The target was a nuclease from Alphaproteobacteria.

Target sequence: MMRGYVYILCNRKNGALYIGFTKSLYERVQEHKNKANPNSHTAQYDIDRLVYFETYDLIREALRREKQLKDWNRSWKIALIEKDNPEWQEITLDWRDLS

Starting nanobody, numbered sequentially along the chain: QVQLQESGGGLVQAGGSLRLSCTTSGFILSVLRVSWFRQAPGEEREFVGAISRNFGRTYYADSVKGRFTISRDNAKNTFYLQMNSLKTEDTAVYYCAAANTYGVDETSESAYNYWGQGTQVTVSS

The predicted pose of the binder on its target:
Amino acid sequence: MMRGYVYILCNRKNGALYIGFTKSLYERVQEHKNKANPNSHTAQYDIDRLVYFETYDLIREALRREKQLKDWNRSWKIALIEKDNPEWQEITLDWRDLS
Amino acid sequence: QVQLQESGGGLVQAGGSLRLSCTTSGFILSVLRVSWFRQAPGEEREFVGAISRNFGRTYYADSVKGRFTISRDNAKNTFYLQMNSLKTEDTAVYYCAAANTYGVDETSESAYNYWGQGTQVTVSS
């Protein structure tokens, strides 16, 4: 079973948002923080704080969800984040959470 | 493969207190919200309360607000339901459940992907 993650990064509370998909959430967030692609929009604007994610047992469900979230307007994305994370606290992942 | 195991149920007098535990294991990145539900004999299962694993934000059913408190210990992957001022109507099998998303109605059973086996709480008068 291969899992997929849909995640939201920001650069600050109420700042720029980035929605992505990955099969390896910990590694992907580290890549954003280390600016592994320095020419990317997220690297240029320091969008590297993980504030929301969802886990799916099926990759196709995660991809469908990613497309859905990218189509949402900004206020809906913010409401989604703020339902459980009103202060936009950064989620800290442990590398031992890889599985 | 997330597993949940409730413990701490038992017999308690009305007005008393009891703490339930829900220990989670397996793929913990799929455990983003933990909730407690309960089911009395002959009734539908009802929402008691929930907590987000990453943020500690809690939600409670009106029938338990002020009496029940949900907390977490992330180092132990364990979630607690502290029940105070217990009433006979709190008698039920208590279940913990986990969801892999925040974006759905937290009071709905269908929002939760993983369930424990339940623990009996009996409140005597």

All structures and outcomes described here were predicted by computation, and none was measured in a laboratory.

The first variant combined F27->G and I28->P in CDR1 with Y102->V in CDR3, and it came out behind the starting design in the prediction. Binder F27 had rested against target R3, Y5, T55 and S99, and Y102 against target Y52 and D84, while I28 only grazed target D97. The variant could not be placed reliably on the target. Losing aromatic surface in both loops was a plausible cause, although the proline may also have distorted CDR1. The starting design remained the incumbent.

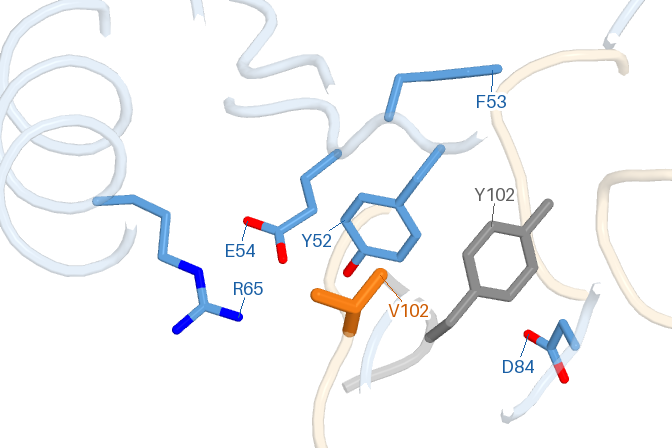
Y102->V is shown near target Y52, F53 and D84, with the old side chain gray, the new one orange and target residues blue. Here and below, any dashes link polar atoms that lie close in one sampled model; the text counts only contacts that most of the models share.

A variant carrying I28->R in CDR1 with F55->G and R57->N in CDR2 also came out behind. Binder F55 had covered target D84, N85 and I91, and R57 had hydrogen-bonded to the backbone of target K83 while lying against D84 and P86. No dependable binding mode emerged. Glycine could not have replaced the surface of a phenyl ring, but its share of the loss was not isolated.

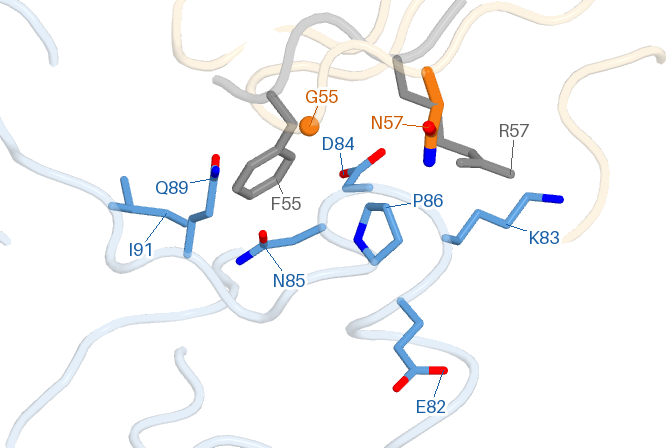
R57->N and F55->G are shown with target K83, D84, N85, P86 and I91.

The single CDR1 mutation S30->N left the design behind the incumbent. The serine had made only glancing contact with target R3 and T55, yet with asparagine the arrangement of the complex became uncertain. Such light contacts did not explain the result.

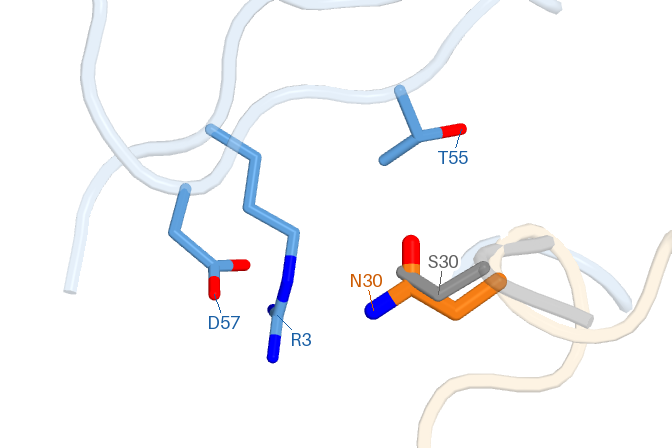
S30->N is shown beside target R3, T55 and D57.

With F27->D alone, the design again fell behind in the prediction. The phenyl ring had offered a broad nonpolar face to target R3, Y5, T55 and S99, and the aspartate variant had no trustworthy placement. This patch appeared to need packing more than a negative charge, despite the target arginine within it.

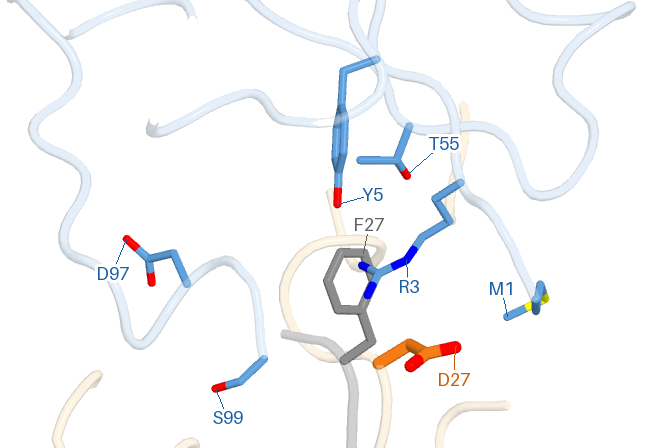
F27->D is shown among target R3, Y5, T55 and S99.

V104->D, in CDR3, came out behind as well. The valine had just brushed target K83, and no reliable complex was obtained with aspartate. An acid near a lysine can form a salt bridge, but here the cost of desolvating it, or repulsion from the adjacent target D84, may have outweighed any attraction.

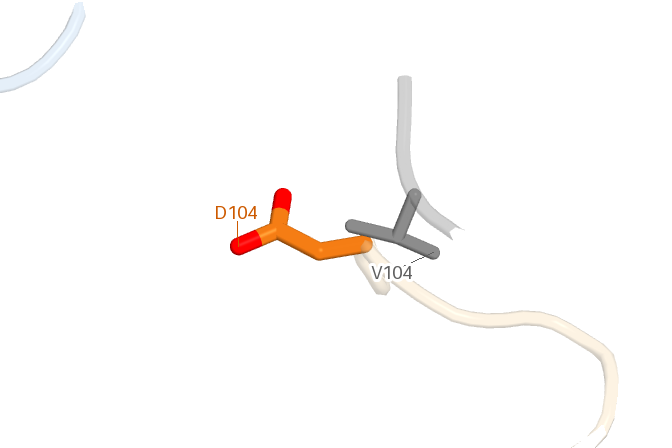
V104->D is shown with no target residue close enough to be drawn.

The next variant joined F55->I in CDR2 to N100->Q and E106->R in CDR3, and the prediction put it behind the incumbent. It removed the ring that had lain over target D84, N85 and I91, lengthened a residue hydrogen-bonded to target T55, and reversed the charge of binder E106, the salt-bridge partner of target K83. Any of these could have mattered, and the modelled complex was too uncertain to distinguish among them.

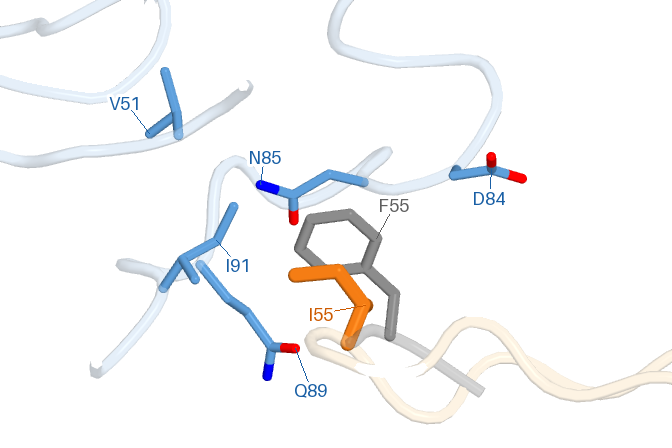
F55->I is shown with target D84, N85, Q89 and I91.

N100->H, on its own, came out about level with the incumbent. Histidine kept the asparagine's packing against target T55 and its hydrogen bonding to that residue's backbone. Part of this bonding ran from main chain to main chain, which probably helped the position tolerate a different side chain. The mutation was not carried forward.

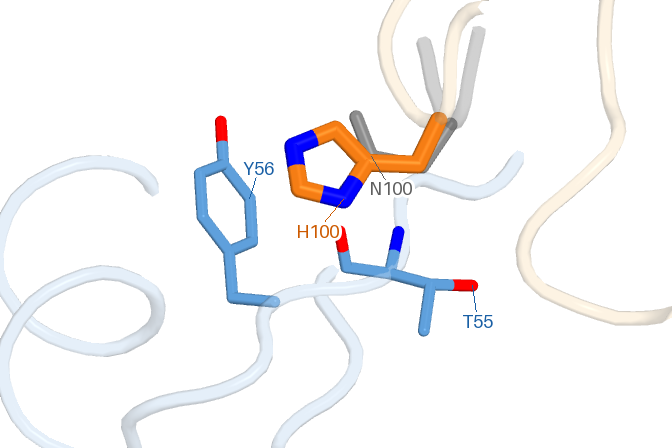
N100->H is shown next to target T55 and Y56.

Pairing I28->T with L29->G in CDR1 put the design behind in the prediction. Whereas binder I28 had scarcely reached target D97, L29 had nestled against target Y5, F53 and D97, with its backbone hydrogen-bonded to T55. The variant found no convincing placement. Loss of the leucine's hydrophobic packing seemed the likelier cause, though the mutations were not tested separately.

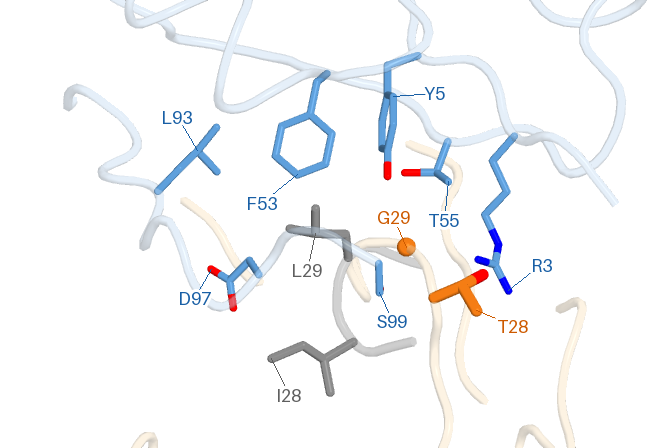
L29->G and I28->T are shown laid onto the earlier design's pose, near target Y5, F53, T55 and D97.

Tried by itself, I28->R came out behind. Arginine might have been expected to pair with target D97, which the isoleucine had grazed, but no reliable complex resulted. The isoleucine may have helped to shape CDR1, since its slight contact with the target offered little explanation.

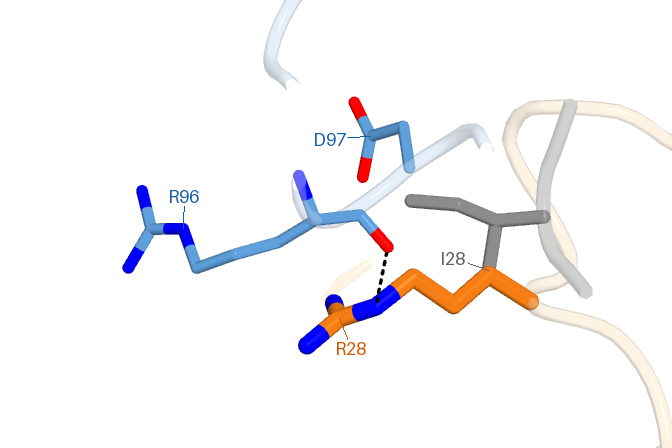
I28->R is shown near target R96 and D97.

A CDR2 variant with N54->I and R57->A came out ahead in the prediction. The asparagine had touched target I91, whereas isoleucine reached both I91 and F53, a nonpolar pair well suited to a branched hydrocarbon. Alanine stayed against target D84 but gave up the arginine's contact with P86 and its hydrogen bond to the K83 backbone. Elsewhere, binder F27 gained contact with target L98, and binder T101 a hydrogen bond to target Y52. Better hydrophobic packing was a reasonable explanation, but the credit belonged to the pair, and both mutations entered the new incumbent.

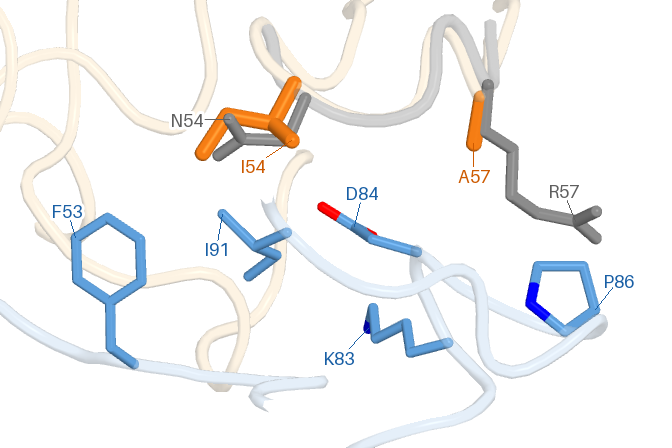
R57->A and N54->I are shown with target F53, K83, D84, P86 and I91.

On that background, T101->N in CDR3 moved the design ahead again and was retained. Threonine had hydrogen-bonded to target Y52 and E54, while asparagine kept only the packing against E54. The contacts did not account for the gain, but they showed that a design could lose hydrogen bonds and still fare better.

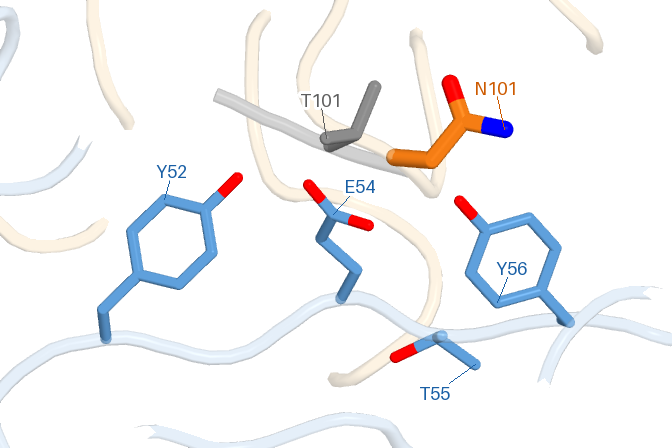
T101->N is shown beside target Y52, E54, T55 and Y56.

The following variant combined S30->N in CDR1 with the reversion N101->T and with D105->G in CDR3; it came out ahead and became the incumbent. Binder N30 only skimmed target T55, the restored T101 lacked the asparagine's contact with target E54, and position 105 had no lasting contact before or after. Other parts of the interface shifted. Binder Y102 gained a hydrogen bond to the backbone of target F53, binder F27 traded target L98 and S99 for T55, and binder L29 reached target L98 while losing its backbone hydrogen bond to T55. Because asparagine at 30 and threonine at 101 had each been the poorer choice earlier, G105 may have helped by letting CDR3 resettle, although no variant isolated it.

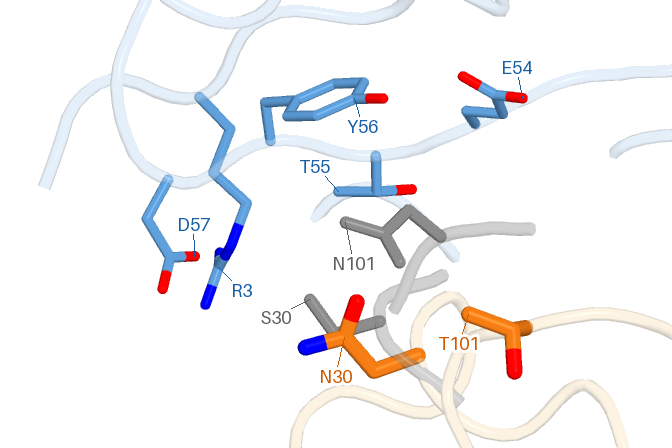
S30->N and N101->T are shown with target R3, E54, T55, Y56 and D57.

V34->I, in CDR1, left the prediction essentially unchanged. Neither side chain engaged the target in any sustained way, so the extra carbon was apparently accommodated within the nanobody. The incumbent kept its valine.

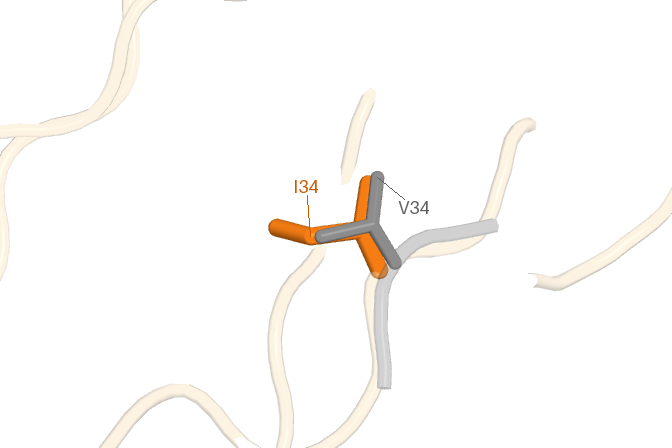
V34->I is shown with no target residue near enough to appear.

Together, N30->S in CDR1 and Y102->F and V104->P in CDR3 came out far behind the incumbent. Binder F102 lay against target Y52, F53, D84 and I91, but the tyrosine's hydrogen bond to the F53 backbone was gone. The backbone of binder V104 had by now been hydrogen-bonding to target D84, whereas proline, which has no amide hydrogen to donate, merely brushed target L80. In CDR1, S30 lightly touched target R3 and T55, F27 lost target T55, and L29 regained its backbone bond to T55 while leaving target L98. The missing CDR3 hydrogen bonds were the most plausible cause of so large a decline.

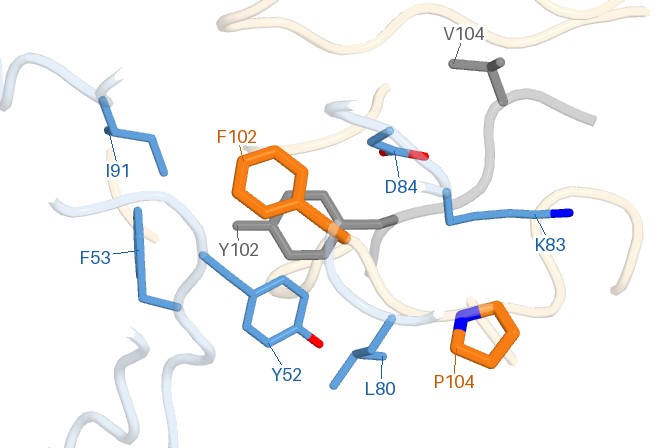
Y102->F and V104->P are shown among target Y52, F53, L80, D84 and I91.

N30->G alone put the design ahead in the prediction and gave a new incumbent. Glycine, like asparagine, made only marginal contact with target T55, and binder L29 lost its contact with target L98. No added interaction explained the gain, though glycine may have allowed CDR1 a less strained backbone conformation.

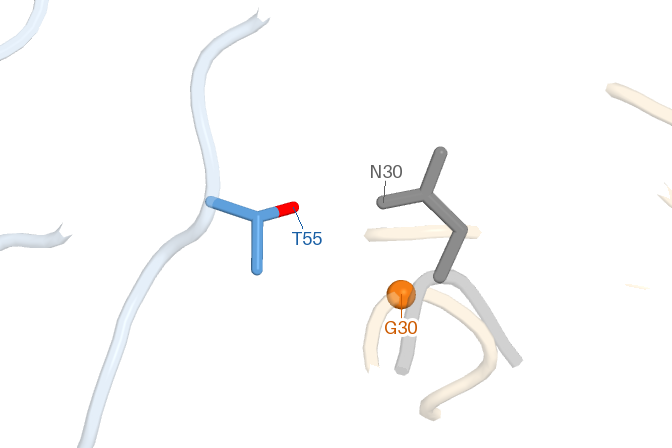
N30->G is shown beside target T55.

With G103->H in CDR3, the design fell far behind. The backbone hydrogen bond to target D84 survived, and the histidine even added contact with target K83, so the contacts alone gave no reason for the loss. The loop may have required backbone angles that favor glycine, or lacked comfortable room for a ring.

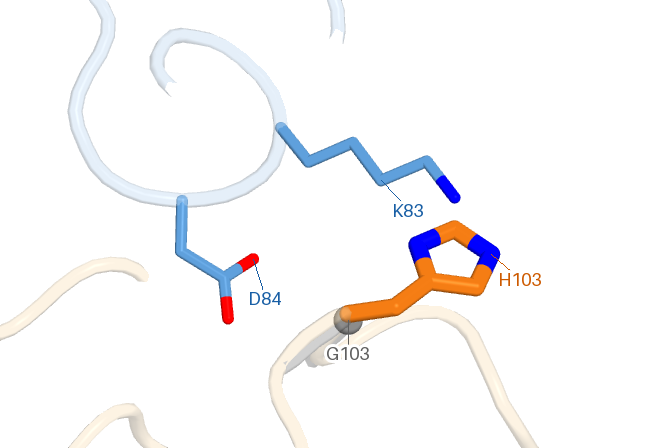
G103->H is shown with target K83 and D84.

A variant uniting Y102->F, V104->P and S108->D, all in CDR3, came out far behind in the prediction. Phenylalanine preserved the packing against target Y52, F53 and D84 but lost the hydrogen bond to the F53 backbone. Proline only grazed target L80 and K83, and the backbones of binder positions 103 and 104 both let go of target D84. Position 108 made no steady contact in either form. Hydrogen bonds gained from binder L29 and N100 to target T55, and from binder Y59 to target D84, did not compensate. Y102->F and V104->P had now twice accompanied a large loss, although their individual effects remained unknown.

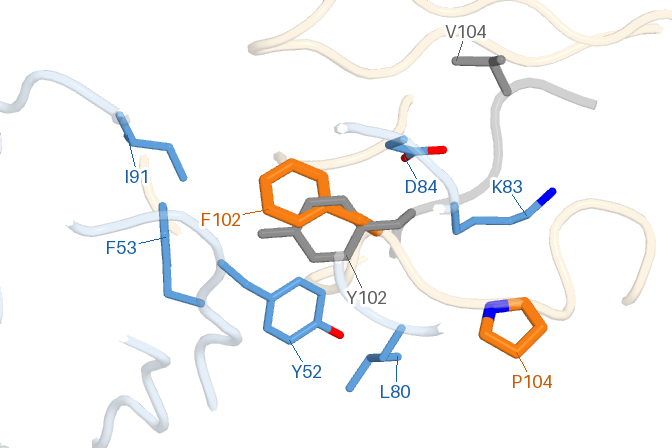
Y102->F and V104->P are shown near target Y52, F53, L80, K83 and D84.

The best design overall was the incumbent produced by N30->G. It differed from the start by S30->G, N54->I, R57->A and D105->G, and it came out far ahead of the start in the prediction, with a confidently modelled interface.

Final sequence: QVQLQESGGGLVQAGGSLRLSCTTSGFILGVLRVSWFRQAPGEEREFVGAISRIFGATYYADSVKGRFTISRDNAKNTFYLQMNSLKTEDTAVYYCAAANTYGVGETSESAYNYWGQGTQVTVSS

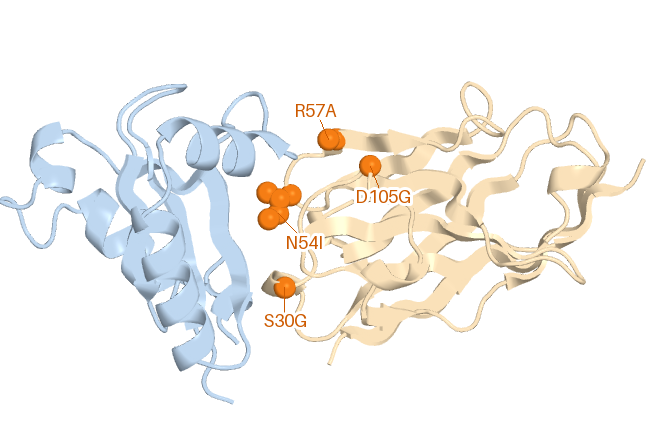
The whole final complex is shown with the target pale blue, the binder pale orange and the side chains that differ from the start as orange spheres.

Against this target, the predictions favored a binder with nonpolar side chains gathered on and around target F53. In CDR1, these were an aromatic F27 against target R3, Y5 and T55, L29 against target Y5 and F53, and L32 against target F53. In CDR2, the aliphatic I54 spanned target F53 and I91, and the aromatic F55 covered target D84, N85, Q89 and I91. CDR3 supplied the polar fit, with Y102 packing against target Y52, F53 and D84 and hydrogen-bonding to the F53 backbone, and with the main chain of G103 and V104 bonding to target D84.

At the margins, the predictions favored glycine at binder position 30 and accepted small residues at 57 and 105. They disfavored aspartate at 27 or 104, arginine at 28 and histidine at 103, along with combinations that stripped the large side chain from 29 or 55. They also weighed heavily against pairing phenylalanine at 102 with proline at 104, which preserved the aromatic packing but gave up the hydrogen bonds that appeared to hold CDR3 on the target.